# Fitting a nanobody to bacterial acyl carrier protein

How do you grip a surface that is both oily and acidic? This site on a bacterial acyl carrier protein is mostly helical, with leucine, valine and methionine side chains set among aspartates and glutamates. A binder has to cover the nonpolar atoms while leaving each carboxylate either a partner or access to water. The binder here is a nanobody (VHH).

Target sequence: MGGRDTCPDLPSRAGGEGSHLTRRRNLLAQGNTYDRLKKIIVEQLGVDEVDVKPEASFVDDLNADSLDLVELIMSLEEEFGMEISDEEAEKIKTVGDAQEYIEEHVA

Starting nanobody: EVQLVESGGGLVQPGRSLTLSCAASGFPFASYIMGWYRQAPGKQRELVAAIQDTRTKYADSVKGRFTISRDNAKNSIYLQMNSLRPEDTALYYCAALSPRSGALSYWGQGTQVTVSS

Predicted complex (target, then binder):
């Protein structure tokens, strides 16, 4: 049984020079939720990155069919470590809606 | 109310086959995407197969071995599982997925599939 007391990465440093590695990019740029979301959408829906805008509707603008939505929801749940209920998913119509939901529920 | 009742699970040896069935009621079955999920202890649930009309999708780990089918007249779906492996061991549950959102709307109690020597 593997117990994990692994130190979480905490952004406790201000002005850390010798740590100009990009490895902490995801922690420092909280807006990177959108970049991760966009990657999933491009991969799952097969759309161009430029078409993925906060106002874009998955169905109407990105041409997602119902099975695409199934895979999209599952990919979001896996990527962000959450469960999205049917009621919450019904409210997620646009890329922006998805971003807002994720940001509210990231642990 | 909504019911999804799975059957057909059991203990089988590797390489054998099983057919899971799910009888559904209480919702407009033909309008929903139907699917099979599985969850092994300590793991996240995994979509195994989904079907909408005649379109199907499968997890990569089961392609070529599992086949989902649907009978709208009987409000039922089936999962034919061939060439079973120990890693297919899981609780399998029937699911109704919203055609509008793709999210899991309804699910059953599950039927256990255990693949072991």
């Amino acid at each position: 049984m593997g117990g994990r007391d692994t130190c979480p990465d905490l952004p406790s440093r201000a002005g850390g020079e010798g740590s100009h590695l990009t490895r902490r990019r995801n922690l420092l740029a909280q807006g990177n939720t959108y970049d991760r979301l966009k990657k999933i959408i491009v991969e799952q829906l097969g759309v161009d990155e430029v078409d993925v805008k906060p106002e874009a509707s998955f169905v109407d603008d990105l041409n997602a069919d119902s099975l695409d939505l199934v895979e999209l929801i599952m990919s979001l749940e896996e990527e962000f470590g959450m469960e999205i209920s049917d009621e919450e998913a019904e409210k997620i119509k646009t890329v922006g809606d998805a971003q807002e939901y994720i940001e509210e529920h990231v642990a | 109310e909504v019911q999804l009742v799975e059957s057909g699970g059991g203990l089988v040896q590797p390489g054998r086959s099983l057919t899971l069935s799910c009888a559904a009621s209480g919702f407009p079955f033909a309008s929903y995407i139907m699917g099979w999920y599985r969850q092994a202890p300590g793991k996240q649930r995994e979509l195994v197969a989904a079907i909408q009309d005649t379109r199907t999708k499968y997890a990569d780990s089961v392609k070529g071995r599992f086949t989902i089918s649907r009978d709208n007249a009987k409000n039922s779906i089936y999962l034919q599982m061939n060439s079973l492996r120990p890693e297919d061991t899981a609780l399998y549950y029937c699911a109704a997925l919203s055609p509008r959102s793709g999210a899991l709307s309804y699910w059953g109690q599950g039927t256990q599939v255990t693949v072991s020597s």

Every structure and outcome below is a computed prediction, untested by experiment. Residues are numbered sequentially along each chain, without an antibody numbering scheme. Each step makes one or more swaps in the parent, the best design so far.

## Step 1: p.Ser101Thr

What does p.Ser101Thr, in the nanobody's CDR3 loop, do to the interaction with the target?

Result: It tightens the predicted interaction greatly. Ser101 hydrogen-bonds to target Asp86 and rests against target Ala89 and Glu90, and threonine keeps all of these contacts. The partners alone therefore do not explain the gain. Threonine's extra methyl group may fill the space better or hold the hydroxyl steadier. This variant becomes the parent.

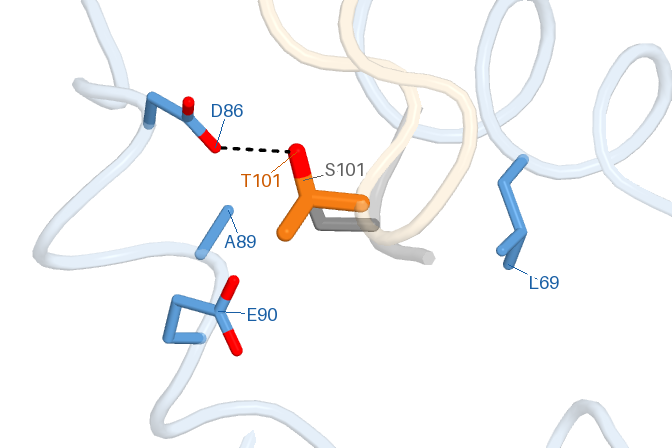
The p.Ser101Thr swap, with the old side chain gray, the new one orange, and target Asp86, Ala89 and Glu90 blue. Each close-up shows one of several predicted models, with close polar atoms joined by dashes; a bond that most other predictions lack is treated as absent in the text.

## Step 2: p.Gly102Leu + p.Ala103Asn

Does p.Gly102Leu + p.Ala103Asn strengthen the nanobody's hold on the target?

Result: No, predicted binding gets much weaker. In the parent's CDR3, Gly102 grazes target Leu69, Val70 and Ile73, while Ala103 sits against target Asp86. With both enlarged, the nanobody cannot be placed with confidence. Crowding is plausible, but this step cannot tell the two swaps apart.

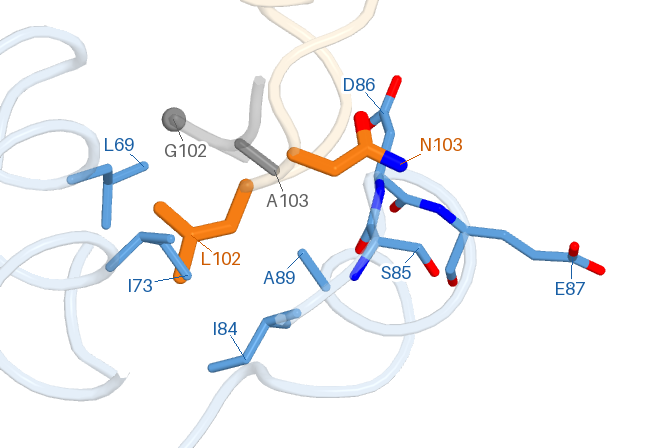
The p.Gly102Leu + p.Ala103Asn variant laid onto the parent's pose, near target Leu69, Ile73 and Asp86.

## Step 3: p.Ser98Pro + p.Arg100Gly

Relative to the parent, is the p.Ser98Pro + p.Arg100Gly variant a tighter or a looser binder?

Result: Far looser, as modelled. In the parent's CDR3, Ser98 only brushes target Asp86, and Arg100 forms a salt bridge with target Glu90. The variant has no reliable docked arrangement. Proline restricts the backbone, while glycine frees it and removes a positive charge, so either swap could be responsible.

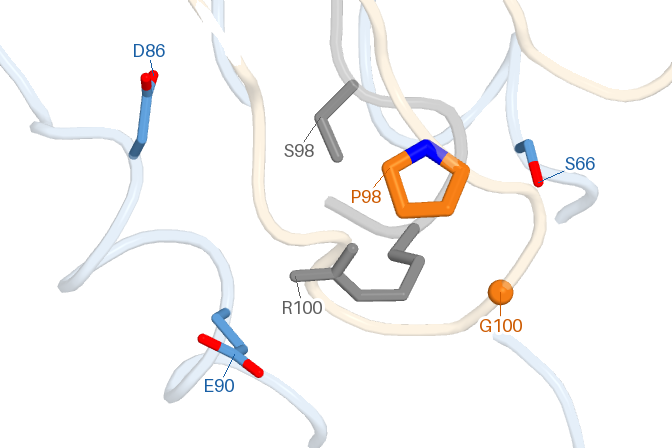
The p.Ser98Pro + p.Arg100Gly swaps with target Ser66, Asp86 and Glu90.

## Step 4: p.Gly102Leu

Does binding survive p.Gly102Leu intact when this swap is made alone?

Result: No, it is predicted to weaken sharply. Glycine's light touch on target Leu69, Val70 and Ile73 gives way to an uncertain placement of the whole nanobody. Leucine looks like a chemical match for those residues, but the loop may depend on glycine's close approach or its backbone freedom. This swap suffices for a loss like that in step 2, which leaves the effect of the nanobody's Asn103 unknown.

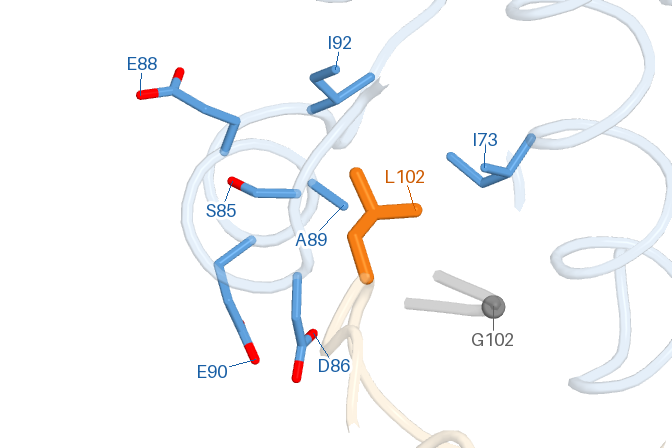
The p.Gly102Leu variant laid onto the parent's pose, beside target Ile73, Asp86 and Ala89.

## Step 5: p.Gly102Lys

Does p.Gly102Lys do anything to binding at all?

Result: Yes, it greatly weakens computed binding. A positive charge might seem welcome on an acidic protein, but the target residues that glycine skims here, Leu69, Val70 and Ile73, are nonpolar. No trustworthy pose emerges with lysine. Since uncharged leucine also fares badly, losing glycine probably matters more than adding charge.

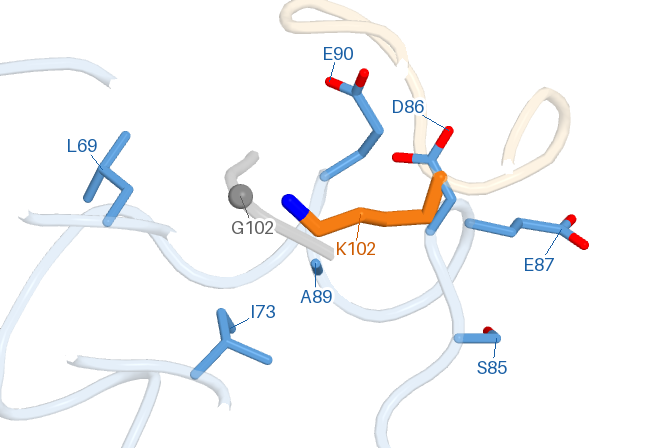
The p.Gly102Lys variant overlaid on the parent's pose, with target Leu69, Ile73 and Asp86.

## Step 6: p.Leu97Ile

What does p.Leu97Ile do to the interaction with the target?

Result: It tightens the modelled interaction. This CDR3 position leans on target Val70 before and after the swap. Isoleucine is equally large and similarly oily, but branches closer to the backbone, which may adjust how the nanobody sits. Consistent with that, its framework residue Gln44 gains a hydrogen bond to the backbone of target Glu77. The parent now carries Ile97 alongside Thr101.

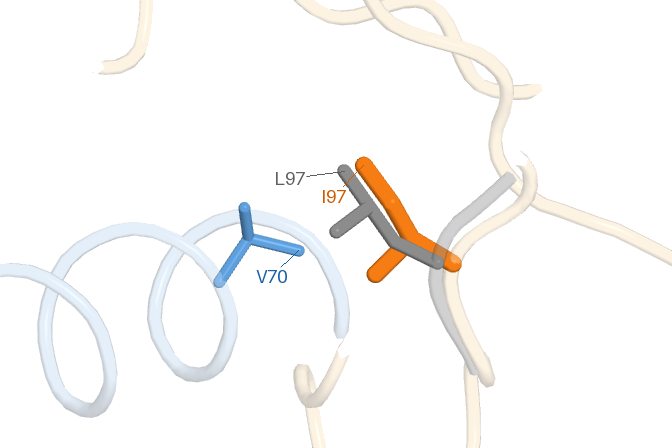
The p.Leu97Ile swap beside target Val70.

## Step 7: p.Arg100Tyr

Does p.Arg100Tyr give the nanobody a stronger grip?

Result: No, binding is expected to get weaker. Arg100 pairs its positive charge with target Glu90, whereas neutral tyrosine makes only glancing contact with target Leu69. The likely cost is the salt bridge, for which the aromatic ring supplies little in return.

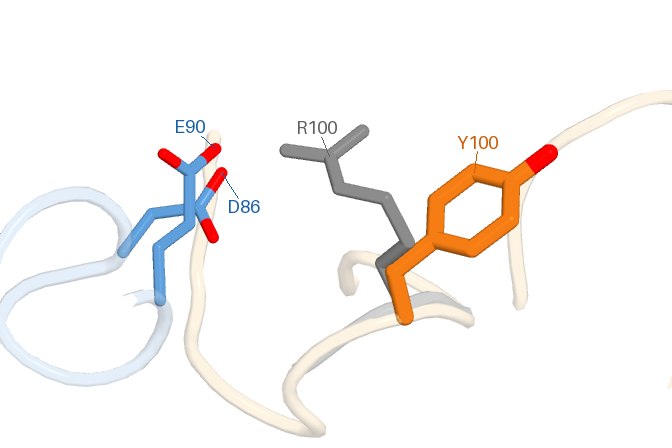
The p.Arg100Tyr swap with target Asp86 and Glu90.

## Step 8: p.Gly102Met

Compared with the parent, does the p.Gly102Met variant bind more tightly or more loosely?

Result: Much more loosely, in the prediction. Methionine is nonpolar and unbranched, so it could in principle adapt to target Leu69, Val70 and Ile73, which glycine hardly reaches. Yet the complex is too uncertain to assign new contacts. A flexible side chain apparently cannot stand in for glycine.

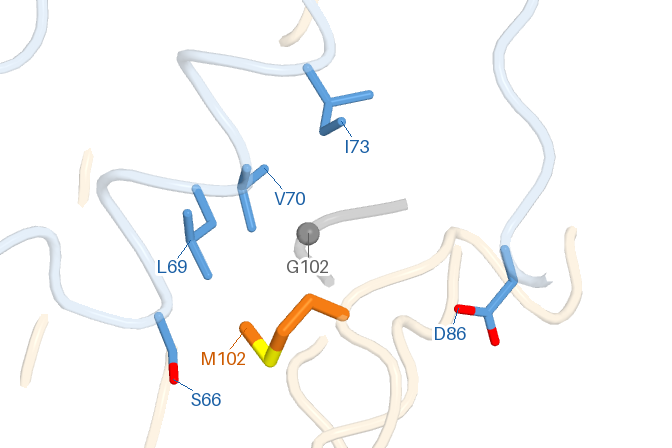
The p.Gly102Met variant laid onto the parent's pose, near target Leu69, Val70 and Ile73.

## Step 9: p.Arg100His

Does binding come through p.Arg100His intact?

Result: No, predicted binding weakens. The salt bridge to target Glu90 disappears, and histidine just brushes target Leu69. Elsewhere, nanobody Tyr37 loses its contact with target Met74. Histidine is shorter than arginine and mostly uncharged at neutral pH, so, like tyrosine, it suggests that this position needs a positive charge with reach.

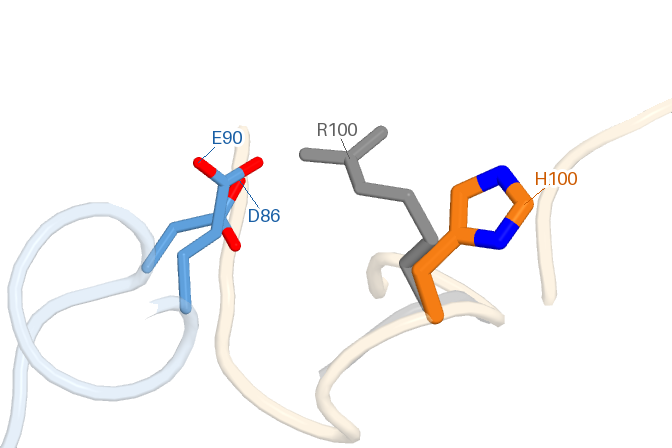
The p.Arg100His swap with target Asp86 and Glu90.

## Step 10: p.Gly102Phe

Does p.Gly102Phe make any difference to binding?

Result: Yes, it weakens modelled binding. Unlike the earlier replacements for Gly102, phenylalanine yields a defined pose, lying against target Ser66, Leu69 and Val70. However, nanobody Ile33 loses target Ser66 and Leu67. In the framework, Gln44 moves its hydrogen bond from the backbone of target Glu77 to that of Glu78, a residue that nanobody Arg45 now also engages.

The nanobody seems to shift to accommodate the ring, paying for local packing elsewhere. This large residue does less harm than leucine, lysine or methionine, so size alone cannot explain the preference for glycine.

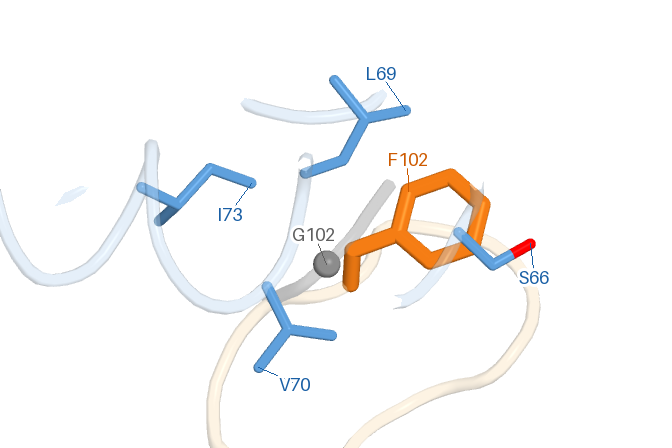
The p.Gly102Phe swap with target Ser66, Leu69, Val70 and Ile73.

## Step 11: p.Ile33Pro

What does p.Ile33Pro, in CDR1, do to the interaction?

Result: It loosens the computed interaction greatly. Ile33 covers target Ser66, Leu67 and Val70, while proline retains only Ser66. The wider interface rearranges too. Nanobody Arg45 and Arg55 gain salt bridges to target Asp86 and Asp68, respectively, but the nanobody's Tyr37, Gln44 and Arg100 lose their contacts with target Met74, Glu77 and Glu90. The new charge pairs apparently cannot offset the lost contacts, and proline may also distort the backbone.

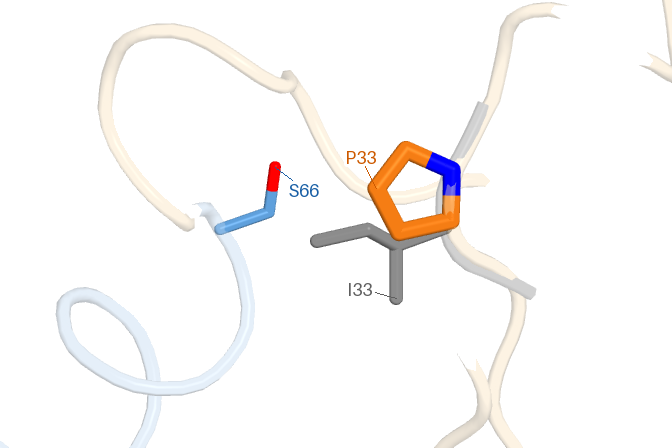
The p.Ile33Pro swap near target Ser66, with the parent laid onto the new pose.

## Step 12: p.Arg55Leu + p.Ala103Lys

Does p.Arg55Leu + p.Ala103Lys strengthen the hold on the target?

Result: No, predicted binding gets far weaker. In the parent, CDR2 Arg55 forms a salt bridge with target Asp65 and lies along target Leu67, while CDR3 Ala103 meets target Asp86. The variant finds no dependable placement. Leucine cannot make that bridge, and lysine may be too long for alanine's space, but their effects cannot be separated here.

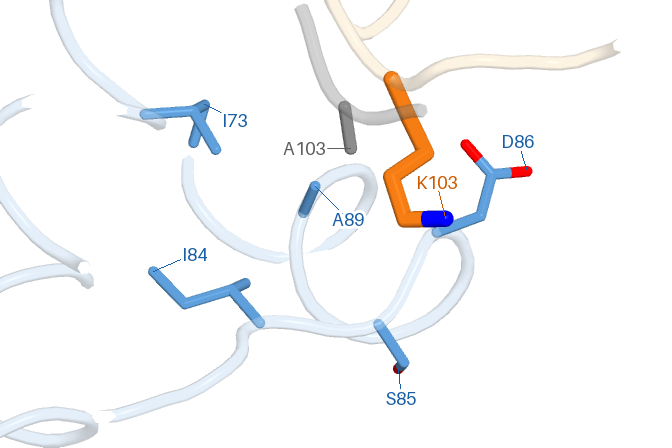
The p.Ala103Lys swap with target Ile73, Ile84 and Asp86.

## Step 13: p.Ala103Trp

Is the p.Ala103Trp variant a tighter or a looser binder than the parent?

Result: It is predicted to be far looser. Alanine needs only a methyl side chain to sit against target Asp86. With tryptophan's double ring there, no convincing complex forms, which suggests that this part of CDR3 lies too close to the target to take much bulk.

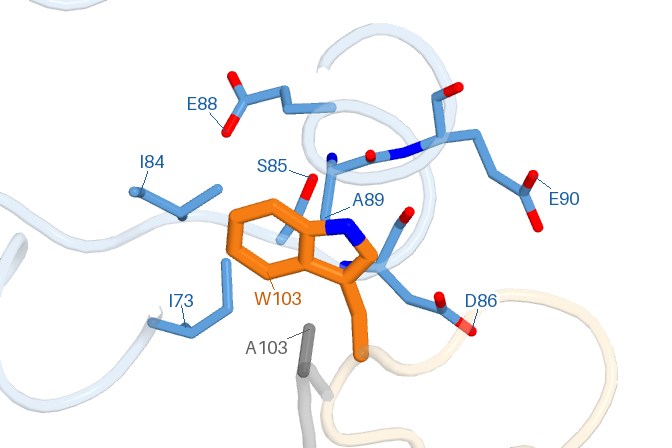
The p.Ala103Trp variant overlaid on the parent's pose, near target Ile73, Ile84 and Asp86.

## Step 14: p.Gln52Glu + p.Leu104Ala

Does binding survive p.Gln52Glu + p.Leu104Ala intact?

Result: Yes, and predicted binding improves. In the parent's CDR2, Gln52 rests on target Leu67. Glutamate keeps that contact and adds a hydrogen bond to target Ser66, so a local partner may make an acid acceptable even on this acidic surface. CDR3 position 104 scarcely meets target Asp86 as either leucine or alanine.

In the framework, Gln44 gains a hydrogen bond to the backbone of target Met82, and Arg45 a salt bridge to target Glu83. Meanwhile, nanobody Tyr37 leaves target Met74, and nanobody Pro99 loses its backbone hydrogen bond to target Ser66. Neither swap can be credited alone, and both pass into the parent.

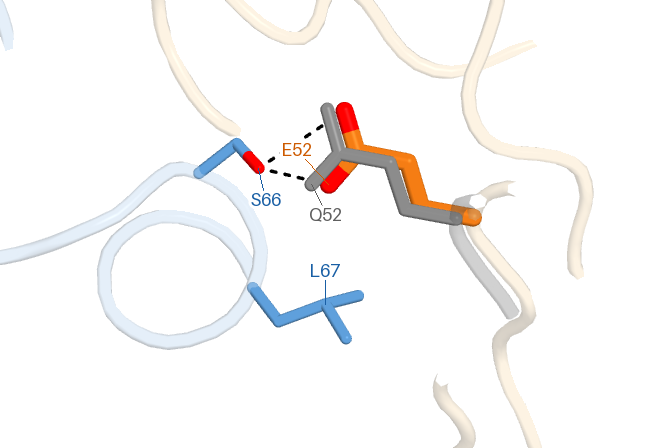
The p.Gln52Glu swap with target Ser66 and Leu67.

## Step 15: p.Thr101Ile + p.Ser105Lys

Does p.Thr101Ile + p.Ser105Lys affect binding at all?

Result: Yes, it weakens modelled binding severely. The parent's Thr101 and Ser105 both hydrogen-bond to target Asp86. Ile101 still touches target Ala89 and Glu90 but has no hydroxyl, and Lys105 lies against Asp86 without forming a salt bridge. Nanobody Arg100 also loses target Glu90, and nanobody Ala103 loses Asp86. The small hydroxyl side chains probably help seat CDR3, though the share due to each swap is unknown.

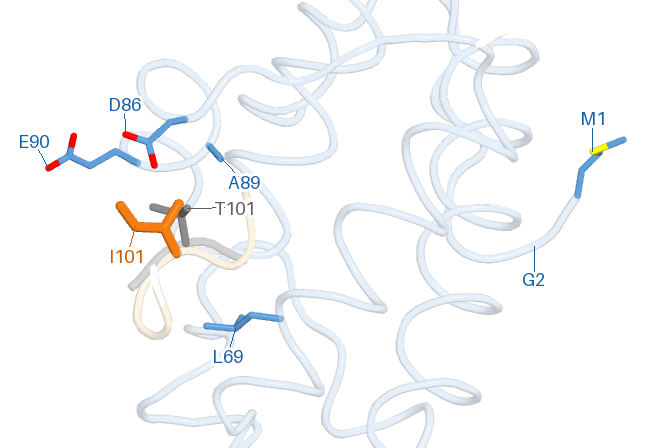
The p.Thr101Ile swap with target Asp86, Ala89 and Glu90.

## Step 16: p.Ala103Arg

What does p.Ala103Arg do to the interaction with the target?

Result: It loosens the predicted interaction greatly. Locally, arginine looks attractive: it keeps alanine's contact with target Asp86, adds a salt bridge to it, and hydrogen-bonds to the backbone of target Ile84. However, nanobody Gln44, Arg45 and Glu52 lose their contacts with target Glu77, Glu83 and Leu67, respectively. Making room for the long side chain may push the rest of the interface out of alignment.

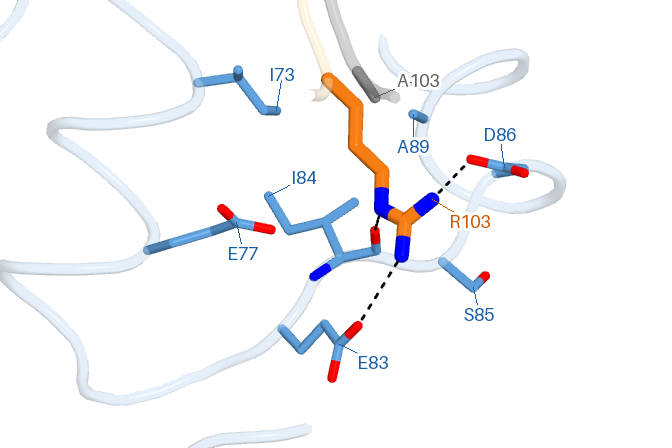
The p.Ala103Arg swap with target Glu77, Glu83, Ile84 and Asp86.

## What this target asks of a binder

The best design overall is the parent from step 14, carrying p.Gln52Glu + p.Leu97Ile + p.Ser101Thr + p.Leu104Ala. It is predicted to bind far better than the starting nanobody, with a confidently modelled interface.

Final nanobody: EVQLVESGGGLVQPGRSLTLSCAASGFPFASYIMGWYRQAPGKQRELVAAIEDTRTKYADSVKGRFTISRDNAKNSIYLQMNSLRPEDTALYYCAAISPRTGAASYWGQGTQVTVSS

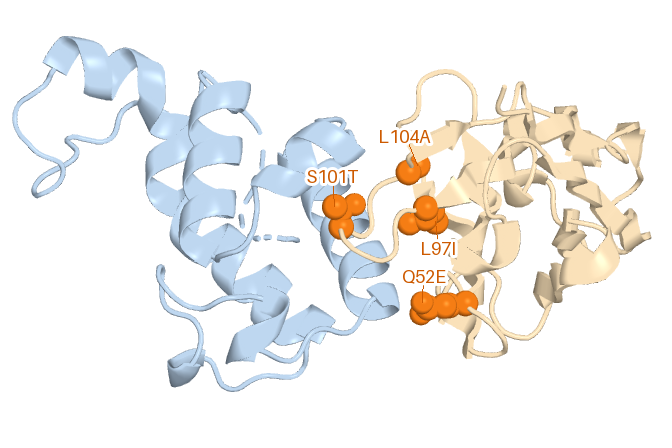
The whole final complex, with the target pale blue, the nanobody pale orange, and side chains that differ from the start as orange spheres.

The predictions favor nonpolar cover for target Leu67, Val70 and Met74, supplied by nanobody Ile33, Leu47 and Ile97. Around that patch, long positive side chains meet the target's acids: nanobody Arg55 pairs with target Asp65, Lys57 with Asp68 and Glu71, Arg45 with Glu83, and Arg100 with Glu90. Of these basic residues, only Arg100 is varied alone, and it outperforms tyrosine and histidine.

Hydrogen bonds complete the modelled fit. Nanobody Thr101 and Ser105 offer small hydroxyl side chains to target Asp86, and framework Gln44 reaches the target's backbone. Nanobody Glu52, favored in combination with Ala104, engages target Ser66.

The predictions also favor keeping glycine at nanobody position 102 and alanine at 103. They argue against proline at 33, loss of the charge at 100, and removal of the hydroxyls at 101 and 105 together. Be wary of a larger side chain that wins contacts of its own, because in these models it can cost more elsewhere in the interface.